# Mutations in a nanobody designed against a DUF1488 domain protein

The target is a DUF1488 domain-containing protein from Pseudomonadota.

Target sequence: MVRRTHTPCAGGHDIPLSFPNGSRSYDPTRRRVRFWGYDSALEITFFVEVDALMPVDPQSEADPESAHAEAIALQAFDEGVARIREVAAAVHARRPAYSHHLTLSDF

Starting nanobody (numbered sequentially, not by an antibody scheme): QVQLQESGGGLVQAGGSLRLSCAASGSISEFFAPTWYRQAPGKQREWVATMLPGDRTIYASSVEGRFTLSRDNAKNTVYLQMNSLKPEDTAVYYCNLFSWRDQYWGQGTQVTVSS

This is the structural model for those sequences.
């Protein structure tokens, strides 16, 4: 009788998520910014909600499809990119997935 | 805490000019995308102008060619030069500054353009 115990996870160390792709894009319909990280060779898609970048202000009723709304959202992303990437890496480490949605509560 | 104070509003005849100022209690070089909005009675707040990196400015179509956005970092102040004013420009004008995860509003300054 052959007993099979387990296969050790050799070489499966926790390699830090990397962000070699500096691109990002704004989605006005969902009000979020898309960016990418890499888990080794695997591309991981991240979305961060605009409300996590700039918490909702009821007095700021700007049109989300306007040119200035995109420019402000992308600039807010760029200002916080180091922190956003830290959160993205932590979320992926806890629950690996091909895509993640980062909300205000993740920060 | 950052505080913003708008000034420079007032009553002006159509075709006239005003310059609005937005003075910040901290260095405005720490903020991005300085923006002016305006709100007429009974209307939603509407975007007027934004300053983007590289000294690029963008304007709402209703004000383009008449309004000019600028800043003076030494005075921690953003300016909106408003020329060729029309009665339709009558509103409370608000300055808005952004830092990461924050935005700051002034109390507003009234602009009234008489015909």
């Amino acid at each position: 009788m052959v007993r099979r115990t387990h296969t050790p996870c050799a070489g499966g160390h926790d390699i830090p998520l990397s962000f070699p792709n500096g691109s990002r894009s704004y989605d006005p319909t969902r009000r979020r910014v898309r960016f990418w990280g890499y888990d080794s060779a695997l591309e991981i898609t991240f979305f961060v909600e605009v409300d996590a970048l700039m918490p909702v202000d009821p007095q700021s009723e700007a049109d989300p499809e306007s040119a200035h709304a995109e420019a402000i959202a992308l600039q807010a992303f760029d200002e916080g990119v180091a922190r956003i990437r830290e959160v993205a890496a932590a979320v992926h480490a806890r629950r690996p997935a091909y895509s993640h949605h980062l909300t205000l509560s993740d920060f | 805490q950052v505080q913003l104070q708008e000034s420079g509003g007032g009553l002006v005849q159509a075709g006239g000019s005003l310059r609005l100022s937005c003075a910040a209690s901290g260095s405005i070089s720490e903020f991005f995308a300085p923006t002016w909005y305006r709100q007429a009675p009974g209307k939603q707040r509407e975007w007027v102008a934004t300053m983007l990196p590289g000294d690029r400015t963008i304007y709402a179509s209703s004000v383009e060619g008449r309004f000019t956005l600028s800043r003076d970092n030494a005075k921690n102040t953003v300016y909106l030069q408003m020329n060729s004013l029309k009665p339709e420009d009558t509103a409370v004008y608000y300055c808005n500054l952004f830092s990461w995860r924050d935005q700051y509003w002034g109390q507003g300054t009234q602009v009234t353009v008489s015909s």

All structures and mutational effects described here are computational predictions, not measurements.

## 1. Ser99 to Gly and Trp100 to Phe

Mutating Ser99 to Gly and Trp100 to Phe in the binder's CDR3 improves the modelled interface, and this variant becomes the current lead. Phe100 keeps the tryptophan's contacts with target Gly80, Arg83, Ile84 and Phe107 and adds Leu53 and Glu79, while Gly99 lightly brushes the target. Binder Arg45 gains a salt bridge to target Asp57, which loses its hydrogen bond to binder Trp105. The smaller ring may fit this largely nonpolar pocket better, although the two mutations' effects cannot be separated.

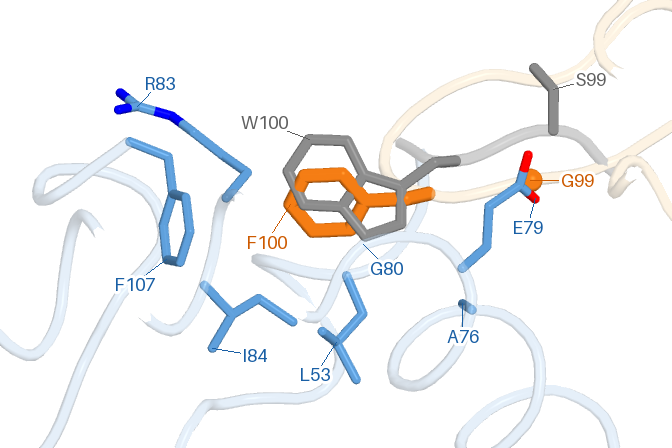
Trp100 to Phe and Ser99 to Gly near target Leu53, Arg83 and Phe107, with old side chains gray, new ones orange and target residues blue. Here and below, any dashes link polar atoms that lie close in one sampled model; the text counts only contacts that most of the models share.

## 2. Phe31 to Gly and Phe32 to Lys

With Phe31 to Gly and Phe32 to Lys in CDR1, the modelled interface improves, and both mutations are kept. Phe31 only grazes target Glu79, whereas Gly31 hydrogen-bonds through its backbone to target Gln75. Lys32 lies against Glu79 as the phenylalanine does, but adds a salt bridge. Polar groups plausibly suit this face of the target helix better than aromatic rings.

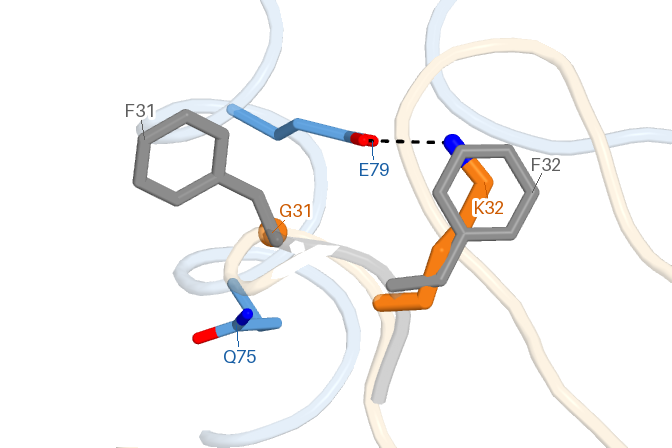
Phe32 to Lys and Phe31 to Gly beside target Gln75 and Glu79.

## 3. Gln103 to Ser

The modelled interface deteriorates on mutating Gln103 to Ser in CDR3, so the current lead stands. Both residues contact target Pro55, leaving no clear local explanation. The cost may lie elsewhere, as binder Arg45 loses its salt bridge to target Asp57 and its backbone pairing with target Gln59.

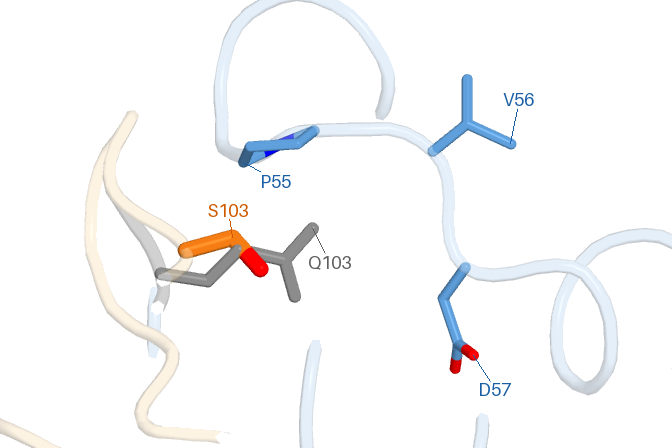
Gln103 to Ser beside target Pro55, Val56 and Asp57.

## 4. Phe98 to Leu and Phe100 to Ser

Combining Phe98 to Leu and Phe100 to Ser in CDR3 makes the modelled interface deteriorate sharply, and neither is kept. Leu98 retains target Ile72 and Gln75 but loses Met54. Ser100 gives up the ring's pocket contacts, merely skimming target Glu79, and the binder shifts. An emptied pocket is a likely cause, though Leu98 may contribute.

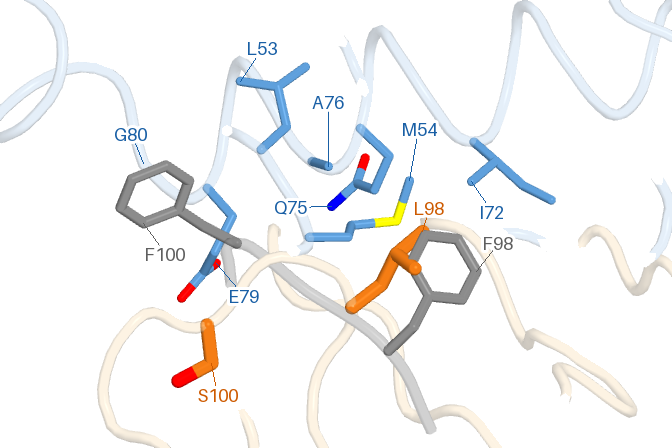
Phe100 to Ser and Phe98 to Leu near target Leu53, Met54, Ile72 and Glu79.

## 5. Arg101 to Met

This variant carries Arg101 to Met in CDR3, and its modelled interface deteriorates, so arginine stays. The backbone hydrogen bond to target Leu53 and contact with target Phe107 survive, but packing moves from Leu53 to Pro55. Binder Phe98 also loses target Gln75. The side chain therefore appears to matter even where the hydrogen bond belongs to the backbone.

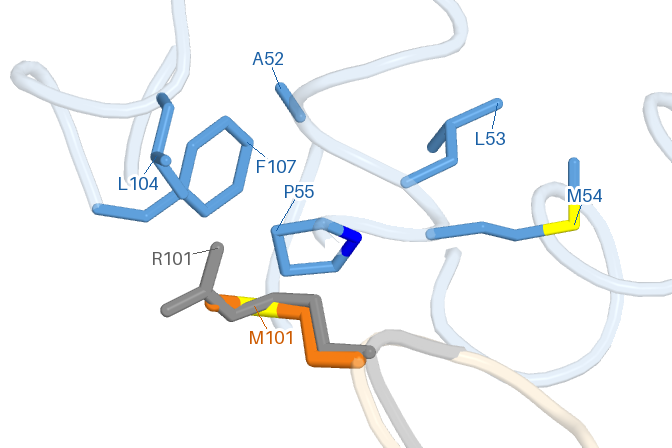
Arg101 to Met among target Leu53, Pro55 and Phe107.

## 6. Phe98 to Ile

Changing Phe98 to Ile in CDR3 improves the modelled interface and gives a new lead. Isoleucine preserves contact with target Met54 and Ile72 and exchanges Gln75 for Asp57. A compact, branched side chain may fit these hydrophobic neighbours better than a ring. Shape could matter, since the leucine of variant 4 misses Met54, albeit in a shifted pose.

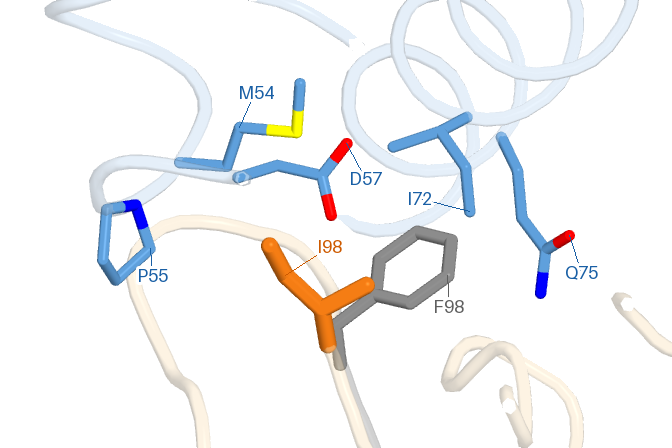
Phe98 to Ile near target Met54, Asp57 and Ile72.

## 7. Gly99 to Asn and Asp102 to Glu

After Gly99 to Asn and Asp102 to Glu in CDR3, the modelled interface deteriorates, and the pair is dropped. Position 102 remains at the fringe of target Pro55. Asn99 presses against target Glu79, which glycine only brushes, and Glu79 loses both its salt bridge to binder Lys32 and its hydrogen bond to the binder's Phe100 backbone. The new contact may displace more useful ones.

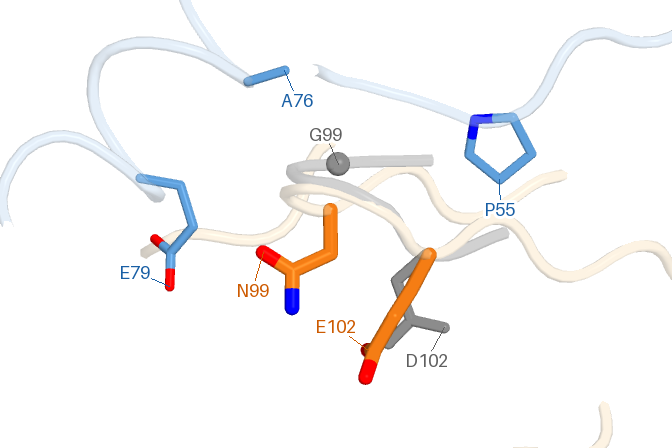
Gly99 to Asn and Asp102 to Glu with target Pro55, Ala76 and Glu79.

## 8. Gly31 to Phe and Phe100 to Val

Gly31 to Phe in CDR1, together with Phe100 to Val in CDR3, causes a large deterioration of the modelled interface, and the lead is unchanged. Position 31 loses its backbone hydrogen bond to target Gln75. Val100 reaches target Arg83, Ile84 and Phe107 but no longer Leu53, Ala76, Glu79 or Gly80. The pose shifts, and binder Lys32 loses its salt bridge. Either mutation could be responsible.

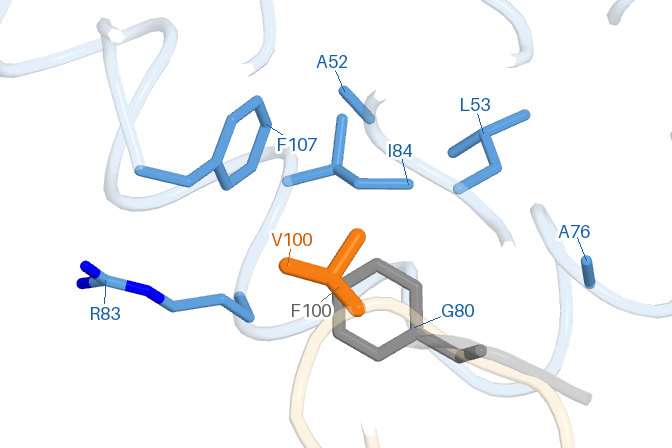
Phe100 to Val near target Leu53, Arg83, Ile84 and Phe107.

## 9. Gln103 to Val

On mutation of Gln103 to Val in CDR3, the modelled interface deteriorates greatly, so valine is not adopted. Contact with target Pro55 persists, but the hydrogen bond to the target's Val56 backbone disappears, and binder Ile98 loses target Met54. Because serine costs less in variant 3, valine's branching near the backbone may be disturbing the loop.

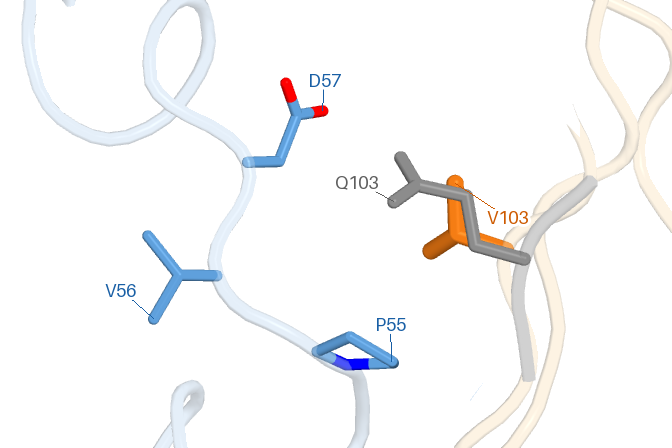
Gln103 to Val beside target Pro55, Val56 and Asp57.

## 10. Glu30 to Gly and Thr50 to Ser

Pairing Glu30 to Gly in CDR1 with Thr50 to Ser in CDR2 makes the modelled interface deteriorate, and both are discarded. Position 30 loses a backbone hydrogen bond to target Gln75. Thr50 rests against target His68 and hydrogen-bonds to it, whereas serine only grazes His68 and Ile72. Both changes appear to loosen the hold on the target helix.

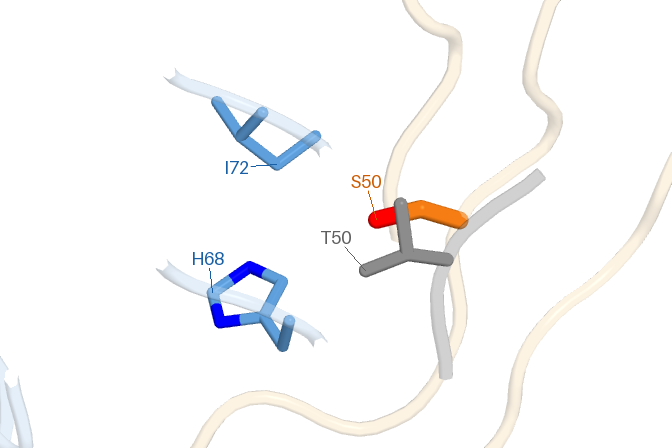
Thr50 to Ser beside target His68 and Ile72.

## 11. Pro34 to Thr, Pro53 to Ser, Asp102 to Thr and Gln103 to Ala

With Pro34 to Thr in CDR1, Pro53 to Ser in CDR2, and Asp102 to Thr and Gln103 to Ala in CDR3, the modelled interface improves, and all four enter the lead. Ser53 replaces proline's packing against target Gln75 with backbone and side-chain hydrogen bonds. Ala103 keeps target Pro55 but forfeits the bond to Val56, showing that bond to be dispensable here. Positions 34 and 102 still make little or no contact. The new bonds to Gln75 are a plausible source of the gain, but no mutation is isolated.

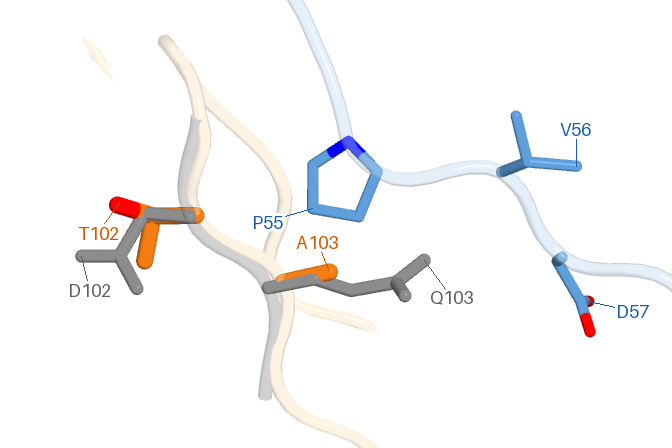
Gln103 to Ala and Asp102 to Thr beside target Pro55, Val56 and Asp57.

## 12. Gly99 to Trp

Mutating Gly99 to Trp in CDR3 leaves the modelled interface essentially unchanged, and glycine is retained. Despite its bulk, tryptophan makes the same faint contacts, including target Ala76 and Glu79, suggesting that it is not buried. Binder Lys32 loses its salt bridge, while binder Tyr37 switches its hydrogen bond from target His68 to Asp57.

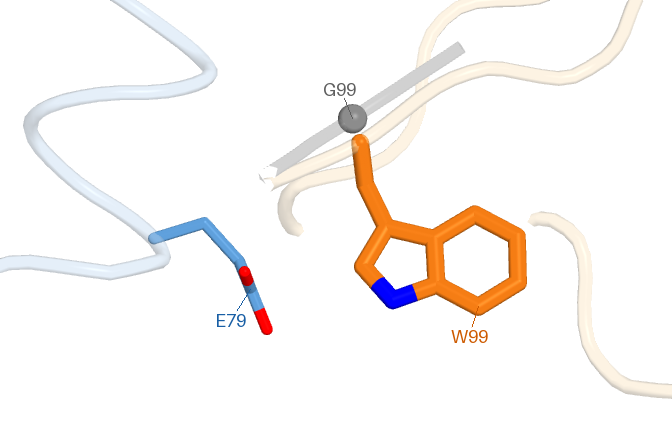
Gly99 to Trp beside target Glu79.

## 13. Phe100 to Val

Introduced alone in CDR3, Phe100 to Val makes the modelled interface deteriorate severely and is rejected. Valine contacts only target Ala76 and Glu79, abandoning Leu53, Gly80, Arg83, Ile84 and Phe107, and the backbone hydrogen bond to Glu79 is lost. This isolates the importance of position 100, where valine is probably too short to fill the pocket.

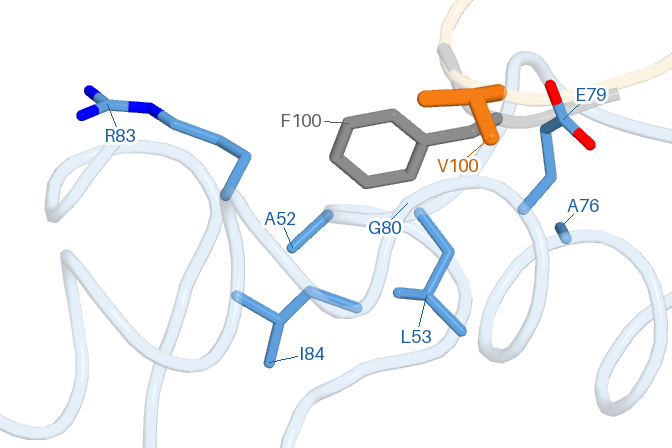
Phe100 to Val among target Leu53, Ala76, Glu79 and Ile84.

## 14. Gly99 to Asp and Arg101 to Ser

The CDR3 mutations Gly99 to Asp and Arg101 to Ser bring a steep deterioration of the modelled interface, and the current lead stands. Asp99 has no stable contact, while Ser101 keeps the backbone bond to target Leu53. Elsewhere, binder Thr35 and Tyr37 lose target His68. Adding negative charge near target Glu79 while removing a positive charge may be unfavourable, but the contacts do not establish this.

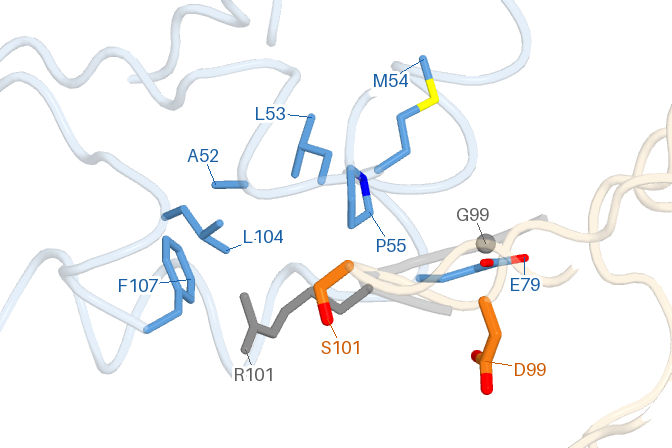
Arg101 to Ser and Gly99 to Asp near target Leu53, Glu79 and Phe107.

## 15. Lys32 to Pro, Gly54 to Asp, Ile58 to Leu and Ala103 to Ser

Under Lys32 to Pro in CDR1, Gly54 to Asp and Ile58 to Leu in CDR2, and Ala103 to Ser in CDR3, the modelled interface holds roughly level, and none is adopted. Pro32 trades lysine's bonds to target Gln75 and Glu79 for simple contact with Glu79. Leu58 adds target Ala67 to His68, Asp54 makes no lasting contact, and Ser103 keeps target Pro55. The salt bridge thus seems dispensable or compensated.

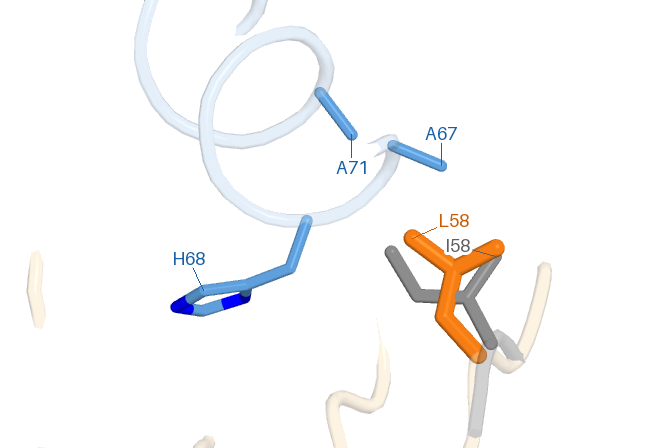
Ile58 to Leu beside target Ala67, His68 and Ala71.

## 16. Ser53 to Asn, Ile98 to Lys, Gly99 to Phe and Phe100 to Ile

When Ser53 to Asn in CDR2 accompanies Ile98 to Lys, Gly99 to Phe and Phe100 to Ile in CDR3, the modelled interface deteriorates drastically, and the variant is dropped. The binder cannot be placed reliably, so its new contacts are unknown. Plausible causes include losing the Phe100 ring and putting a charge where Ile98 meets target Met54 and Ile72.

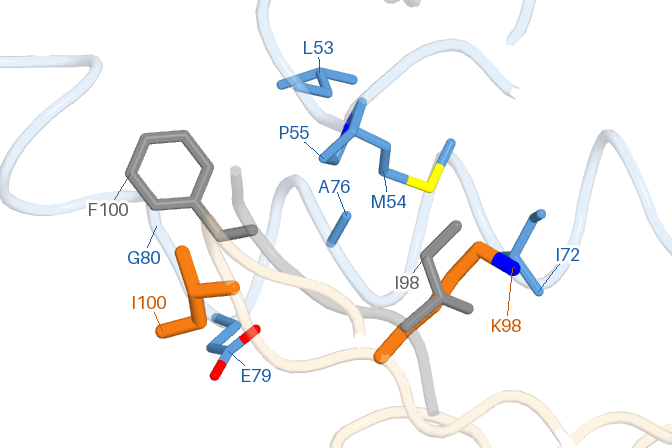
Phe100 to Ile and Ile98 to Lys, laid onto the current lead's pose, near target Leu53, Met54 and Ile72.

## 17. Phe100 to Leu

With Phe100 to Leu in CDR3, the modelled interface deteriorates sharply, so phenylalanine stays. Leucine preserves contact with target Leu53 and Glu79, including the backbone hydrogen bond, but misses Gly80, Arg83, Ile84 and Phe107. Binder Arg45 also loses its salt bridge. Hydrophobicity alone appears insufficient without the reach and flat surface of a ring.

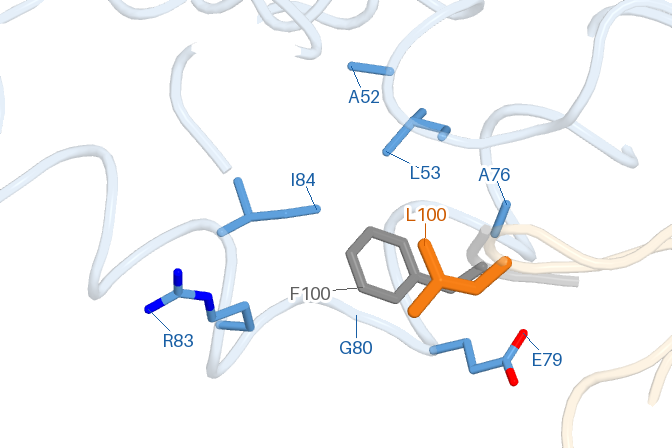
Phe100 to Leu among target Leu53, Glu79, Arg83 and Ile84.

## 18. Thr35 to Val and Ser53 to Asn

Thr35 to Val in CDR1 and Ser53 to Asn in CDR2 make little difference to the modelled interface and are not carried forward. Valine contacts target His68 as threonine does. Asn53 keeps the backbone hydrogen bond to target Gln75, with packing in place of serine's side-chain bond, which suggests that the hydroxyl is not essential.

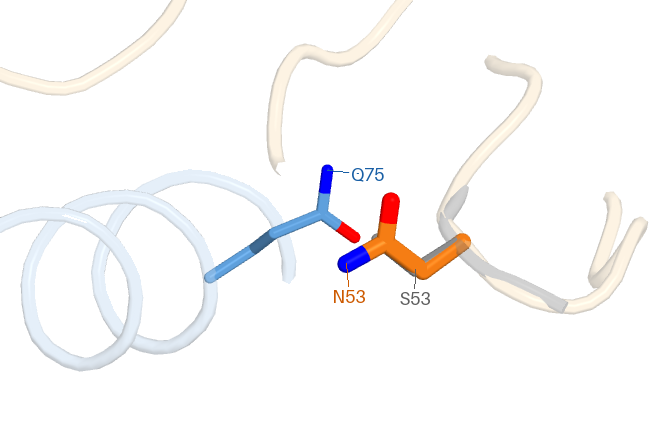
Ser53 to Asn beside target Gln75.

## 19. Ile58 to Leu and Ala103 to Ser

Following Ile58 to Leu in CDR2 and Ala103 to Ser in CDR3, the modelled interface is about the same, and the lead is retained. Position 58 moves its contact from target His68 to Ala67, while position 103 stays against target Pro55. Both sites appear to tolerate these conservative exchanges.

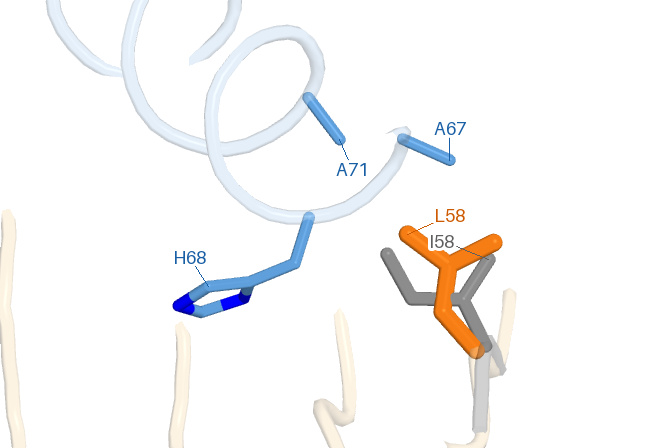
Ile58 to Leu near target Ala67, His68 and Ala71.

## Final design and target preferences

Variant 11 is the best overall, with a confidently modelled interface far better than the starting one. It accumulates the mutations of variants 1, 2, 6 and 11.

Final sequence: QVQLQESGGGLVQAGGSLRLSCAASGSISEGKATTWYRQAPGKQREWVATMLSGDRTIYASSVEGRFTLSRDNAKNTVYLQMNSLKPEDTAVYYCNLIGFRTAYWGQGTQVTVSS

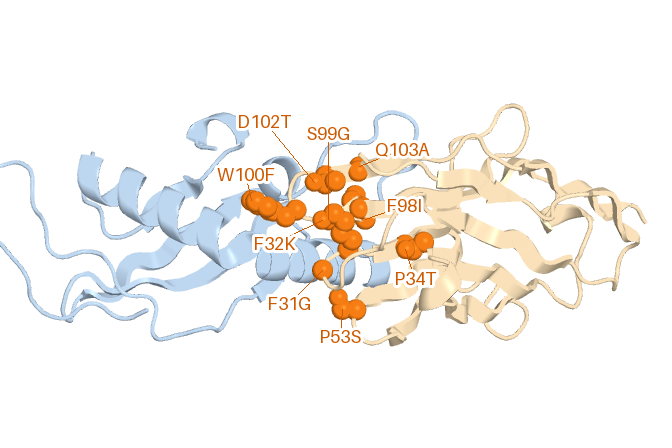
The final complex, with the target pale blue, the binder pale orange and side chains that differ from the start as orange spheres.

The predictions most clearly favour Phe at binder position 100, in the pocket formed by target Leu53, Glu79, Gly80, Arg83, Ile84 and Phe107. Nearby, they favour Ile98 against target Met54 and Ile72, and Arg over Met at position 101, whose backbone pairs with target Leu53. Small Ala or Ser suits position 103 in the final design, although Ser fares worse than Gln earlier.

Around this core, the favoured design offers target Gln75 backbone hydrogen bonds from Gly31, Lys32 and Ser53, and surrounds target His68 with Thr35, Tyr37, Trp47, Thr50 and Ile58. Framework Arg45 engages the target loop from Asp57 to Glu61. Binder Lys32 complements target Glu79, though that salt bridge appears replaceable.

The predictions disfavour smaller, nonaromatic residues at binder position 100 and Val at 103. With less certainty, because these mutations occur only in combinations, they also disfavour Lys at 98, Asn or Asp at 99, and Gly30 paired with Ser50.